# Side-chain replacements in a minibinder against a Myxococcia activator domain protein

The target was a bacterial transcriptional activator domain-containing protein from Myxococcia, possibly a single domain of it. Its site was largely helical, mixing aromatic and aliphatic side chains with charged ones.

Target sequence: MRTERVFDMWRRGEVTLAELRGITPAEMEAARAAAGKLMQAGALREAEEILAGLALYDPFQSATWRLLEDLYRRRGNLESARLFCDIGRAVA

Starting binder, 86 residues: DREEILDKMFKALFKGSFEDYKKDIKNYFKAYLDFLEEKGVEDIDDEEEKEFYKELVKEYKDNPEFIKILRAYFKFPKALRKINKD

Computed backbone of the complex, before any changes:
Amino acid sequence: MRTERVFDMWRRGEVTLAELRGITPAEMEAARAAAGKLMQAGALREAEEILAGLALYDPFQSATWRLLEDLYRRRGNLESARLFCDIGRAVA
Amino acid sequence: DREEILDKMFKALFKGSFEDYKKDIKNYFKAYLDFLEEKGVEDIDDEEEKEFYKELVKEYKDNPEFIKILRAYFKFPKALRKINKD
Repeated sequence: MRTERVFDMWRRGEVTLAELRGITPAEMEAARAAAGKLMQAGALREAEEILAGLALYDPFQSATWRLLEDLYRRRGNLESARLFCDIGRAVA
Repeated sequence: DREEILDKMFKALFKGSFEDYKKDIKNYFKAYLDFLEEKGVEDIDDEEEKEFYKELVKEYKDNPEFIKILRAYFKFPKALRKINKD
């Protein structure tokens, strides 16, 4: 019963995993900034791990998807970059 | 539509639709919430979470894409603590 309610709220986008785990918007923003710095330093794998977590925990922030788009363009994976671009537009 | 965003996320990041992972995610929510209730805590420490993750990986060993989701889920709070200490 409790599990079904939480799952349904998350599925409908009424709550994010960040909210369920008590992670603040400021903490999420710090993580996005850290991922950006890692990308500038060329540490794309580390950046991707943070960005994947950001997207999973709050998929409704277009800035996350713009960084993922940029990361995948730099790897030459234009198909994935296009998908991330589309998501970023959908949440903006 | 936020439901559509979740589906796009799973397709783009985890190479499967939301429907492909729906049951496994729901089972995870149940298992995690049951584990917290059994321990009598609102959250678990890093060692308890590590052991919980090891058991999930064993259960889902034949679903490597879902393991990627679990890995992202469990690693992100640890990365946050490291980031926010600086």

All structures, and all judgments of whether binding rose or fell, were computed rather than measured. Each mutant was made from the best design so far, the incumbent, and compared with it. Replacements always refer to the binder and were carried forward only where stated.

1. The E3K/K26S mutant's engagement with the target was predicted to fade. Binder E3 and K26 had formed salt bridges with target R11 and E4, respectively. Lysine put a like charge beside R11, and serine gave up the other bridge, so poorer charge pairing was a plausible cause.

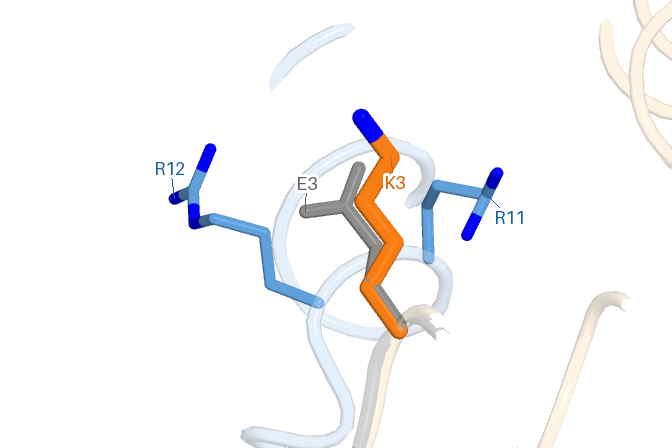
E3K with target R11 and R12, showing the old side chain in gray, the new in orange and target residues in blue. Dashes in these pictures mark polar contacts in a single prediction; some don't hold up in repeat predictions, and the text doesn't count them.

2. The K8L/L80F pair amounted to a predicted downgrade in binding. Binder position 8 still rested against target I87, while phenylalanine at 80 kept target I23 and added E27 and A31. The contacts did not explain the decline.

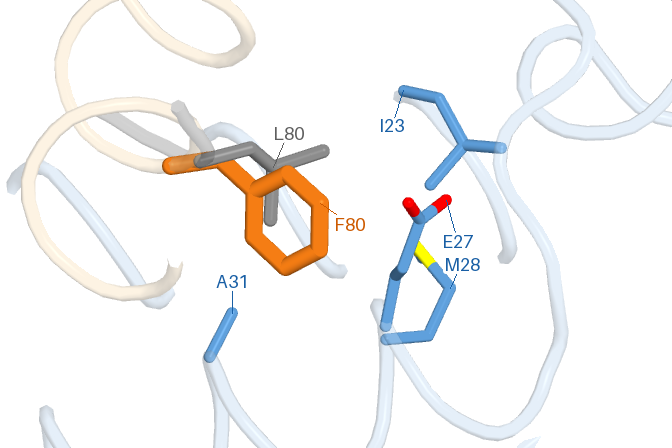
L80F with target I23, E27, M28 and A31.

3. On computed evidence, Y73M with F76W seemed to hurt binding. Methionine kept the backbone hydrogen bond to target Y57 but lost tyrosine's bond to R21 and its packing against L17 and Y57. Tryptophan retained most of phenylalanine's neighbors and bonded to the backbone of target I50, apparently without compensating.

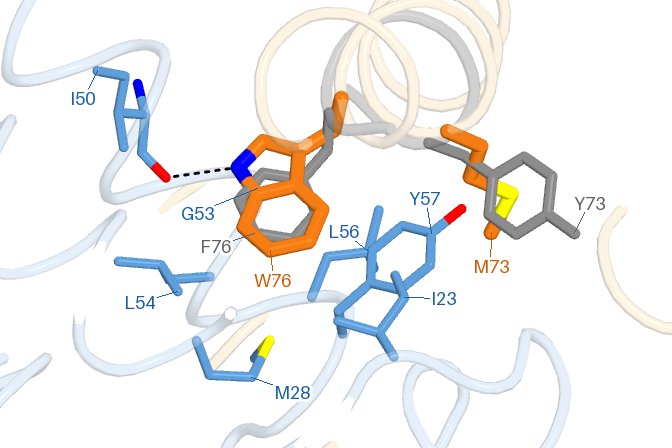
F76W and Y73M with target I23, M28, I50, L56 and Y57.

4. Placed in the incumbent, I5V, K8R, L13E and N84A were predicted to be strongly unfavorable to binding. Binder L13 had nestled against target W65, L68 and F84, a nonpolar patch that probably suited charged glutamate poorly. The smaller valine also lost target P59 and A90. Arginine kept target I87, and N84 had had little contact to lose.

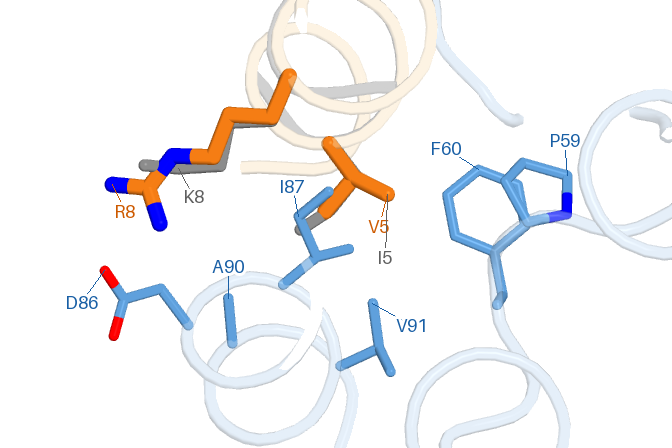
I5V and K8R with target P59, F60, I87, A90 and V91.

5. When the binder took on L13G and K22F, the computed result was a large loss of binding. Neither newcomer held a steady contact, whereas leucine had covered the nonpolar patch and lysine had lain against target F7. Glycine may also have loosened the first helix, where binder E3 lost its salt bridge.

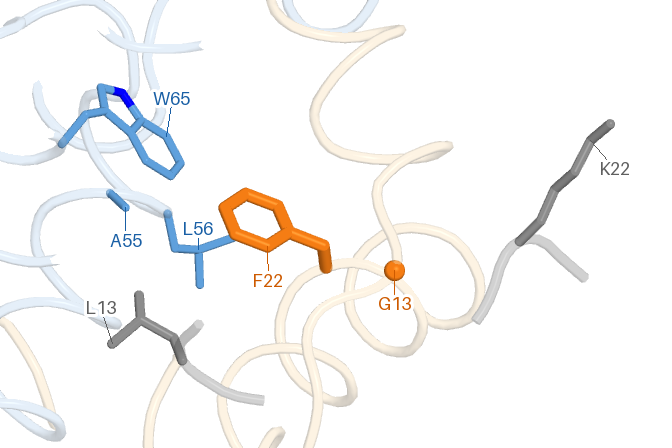
K22F and L13G with target A55, L56 and W65, the old binder laid onto the new pose.

6. According to the prediction, E3D, F18Y, E49D and I69F made the binder worse at holding the target. Both aspartates, perhaps too short, lost their predecessors' salt bridges to target R11 and R21. Tyrosine at 18 lost target F7 and W10. Closer packing of binder F69 against target L56 apparently did not offset this.

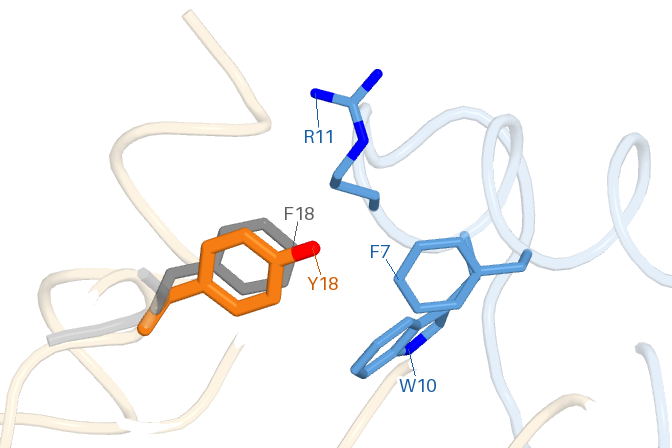
F18Y with target F7, W10 and R11.

7. The I5L/F76Y mutant's engagement was predicted to fall sharply. Binder I5 had touched target P59, F60, A90 and V91, and F76 had sat among target I23, M28, A31, G53, L54 and Y57. The mutant could not be placed reliably, leaving no new contacts to interpret.

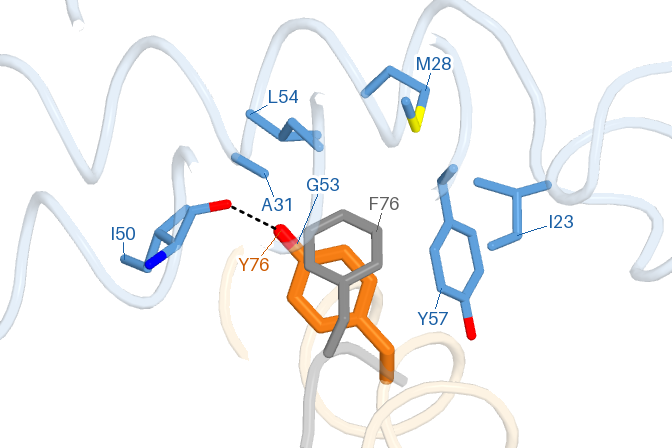
F76Y with target I23, M28, A31, G53, L54 and Y57.

8. Together, F10Q and I83L represented a severe downgrade in modelled binding. Glutamine only grazed target W10, where phenylalanine had packed, and leucine at 83 lost target A30. Binder I5, M9 and L13 each shed a contact too, suggesting a less well seated first helix.

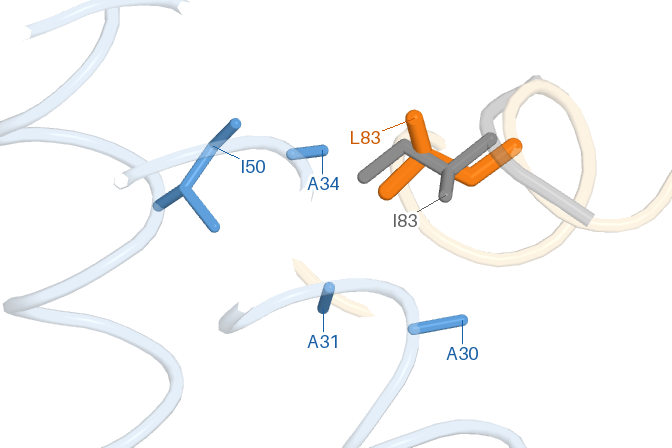
I83L with target A30, A31, A34 and I50.

9. In the calculation, F18I with K26R appeared to harm binding. Arginine kept the salt bridge to target E4 and added one to D8, but isoleucine lost target F7 and W10, as tyrosine had. That aromatic packing may have mattered more than extra charge pairs.

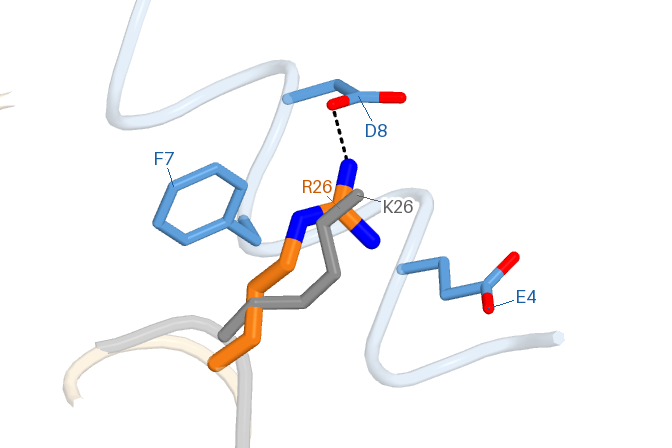
K26R with target E4, F7 and D8.

10. Introduced into the incumbent, K30Q and A72T were predicted to favor binding. Glutamine added a hydrogen bond to target T3, which lysine had merely leaned against. Threonine packed against target A52 and L56, where the smaller alanine had hardly reached the surface. Either could have helped, and both entered the new incumbent.

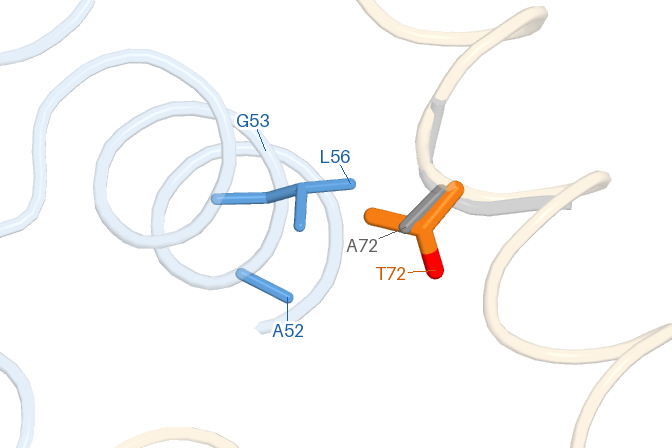
A72T with target A52, G53 and L56.

11. Once the binder took on F10L and L33F, the expected result was improved binding. Phenylalanine at 33 kept target R2 and T3 and extended to the nonpolar V6. Leucine at 10 gave up target W10 and L56, but binder I5 and L6 gained packing on the target's P59–F60 loop, perhaps because the first helix settled differently. This mutant became the incumbent.

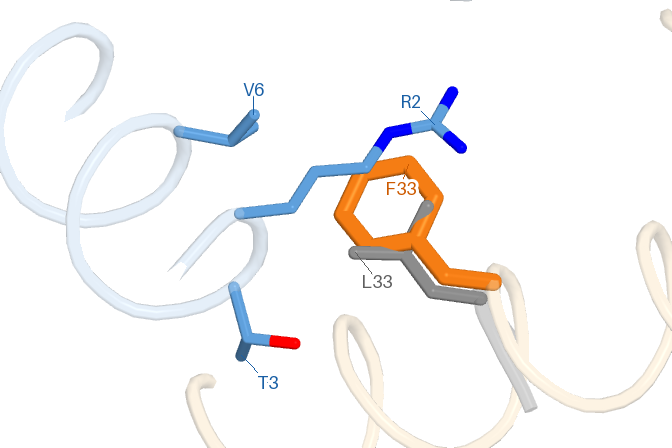
L33F with target R2, T3 and V6.

12. By prediction, E3D, L6F, K75D and F76I left the binder far less able to hold the target. No trustworthy pose emerged, so the cause remained uncertain. Binder K75 had paired with target E49, which aspartate might repel, and the other replacements altered a salt-bridging residue and two well-packed ones.

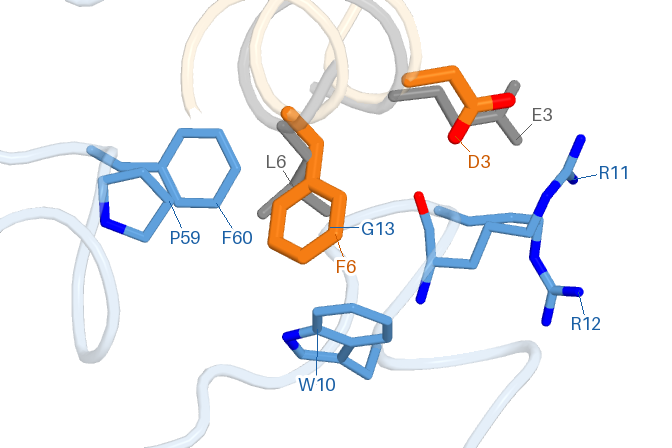
L6F and E3D with target W10, R11, R12, P59 and F60.

13. With E3Q, F29L, D43I and F76L, predicted engagement weakened greatly. The binder shifted, leaving L76 without a steady partner. Neutral glutamine lost the salt bridge to target R11, and leucine at 29 lost target W10, L17 and L20. A new contact between binder I43 and target R2 seemed small compensation.

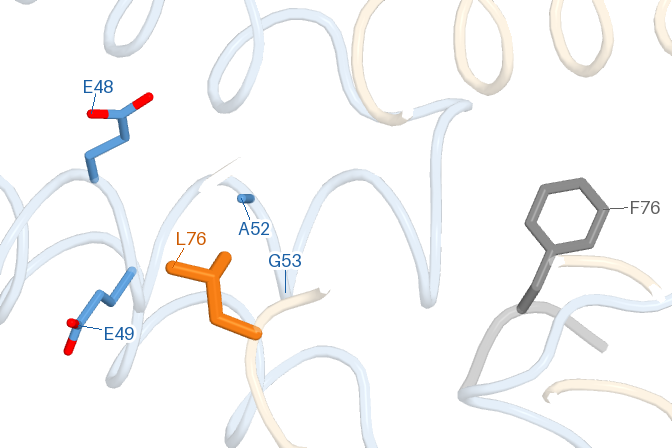
F76L with target E48, E49, A52 and G53, the old binder laid onto the new pose.

14. The set K8A, K26T, F33W and D43E was a steep downgrade in computed binding. Threonine lost the salt bridge to target E4, while tryptophan, possibly too bulky, lost target T3 and V6. Alanine still touched target I87, and position 43 had been only marginally involved.

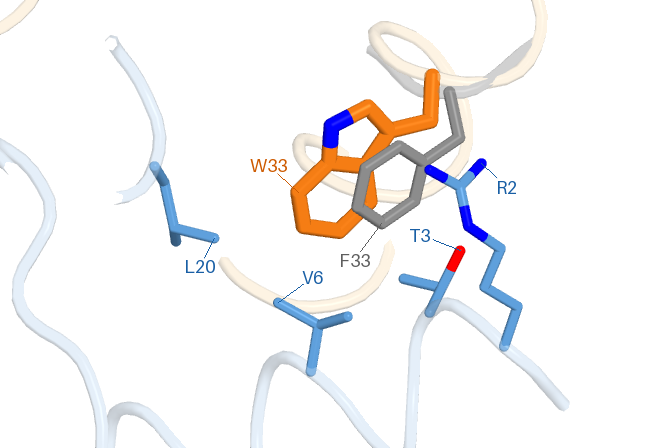
F33W with target R2, T3, V6 and L20.

15. As modelled, I5M, L6F, F33L and N84T seemed to hurt binding badly. Methionine left target P59 and F60, phenylalanine at 6 also lost F60, and restoring leucine at 33 forfeited target R2 and V6. These losses probably outweighed threonine's packing against target E27.

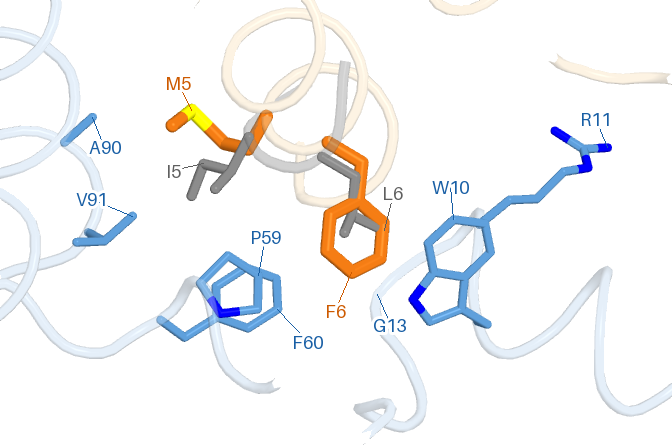
L6F and I5M with target W10, R11, P59, F60, A90 and V91.

16. Set into the incumbent, E37D, Y73D, F76L and P77Q appeared favorable to predicted binding. Binder D37 gained a salt bridge to target R2, and D73 made one to target R21 in place of tyrosine's hydrogen bond. Both D73 and Q77 hydrogen-bonded to target Y57. Leucine at 76 kept only target G53, L54 and Y57, so the polar gains may have paid for reduced packing. All four were carried forward.

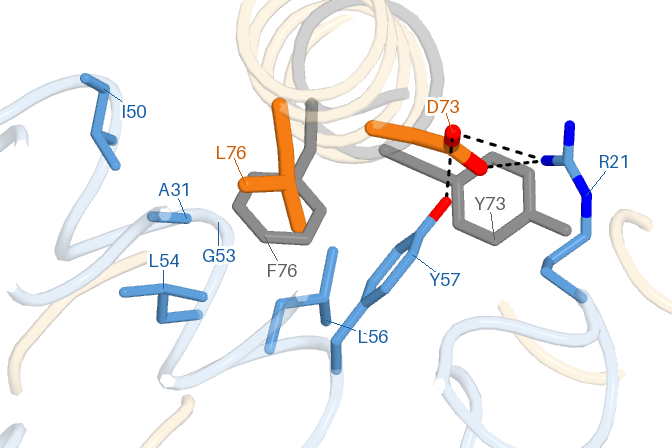
F76L and Y73D with target R21, G53, L54 and Y57.

17. According to the prediction, Y28T and Q77K made the binder much worse at holding the target. Binder Y28 and Q77 had hydrogen-bonded to target R21 and Y57, respectively. Both bonds may have been lost, but the mutant's placement was too uncertain to tell.

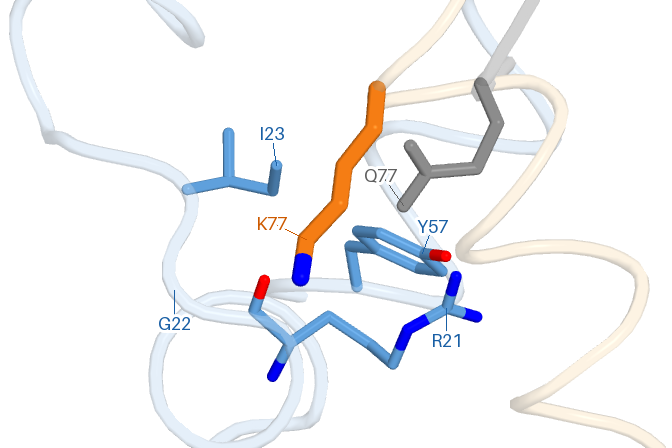
Q77K with target R21, G22, I23 and Y57, the mutant laid onto the incumbent's pose.

The best design was mutant 16, predicted to bind far better than the start, with a confidently modelled interface. It carried F10L, K30Q, L33F, E37D, A72T, Y73D, F76L and P77Q.

Final sequence: DREEILDKMLKALFKGSFEDYKKDIKNYFQAYFDFLDEKGVEDIDDEEEKEFYKELVKEYKDNPEFIKILRTDFKLQKALRKINKD

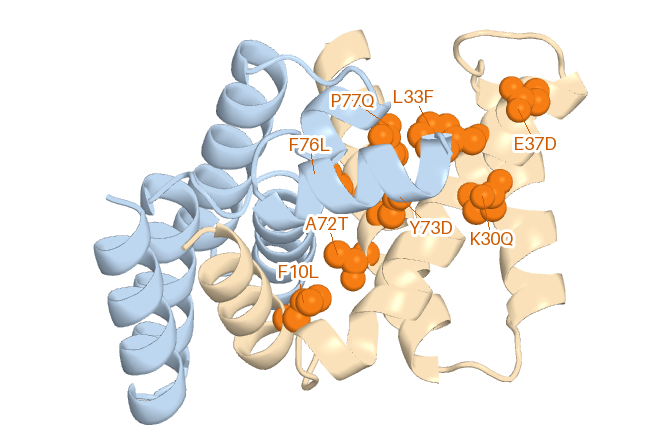
The final complex, with the target in pale blue, the binder in pale orange and side chains differing from the start as orange spheres.

Because replacements always came in groups, the preferences of single positions remained inferences. The predictions favored a nonpolar core: binder I5 against target P59 and F60, M9 and L13 around target W65, and L6, F18, I25 and F29 around target W10. Phenylalanine suited binder position 33, beside target V6, and threonine suited 72, beside target A52. Position 76 worked as phenylalanine, or as leucine with new polar neighbors.

Around that core, the predictions favored complementary charges: acidic binder residues at 3, 37, 49 and 73 facing target arginines, and lysines at 26 and 75 facing target glutamates. Binder Y28, Q30 and Q77 supplied hydrogen bonds. The changes to avoid, all seen in mutants predicted to bind less well, were charge or glycine at 13, loss of phenylalanine at 18 or 29, reshaping of I5 or L6, and breaking the salt bridges at 3 and 26.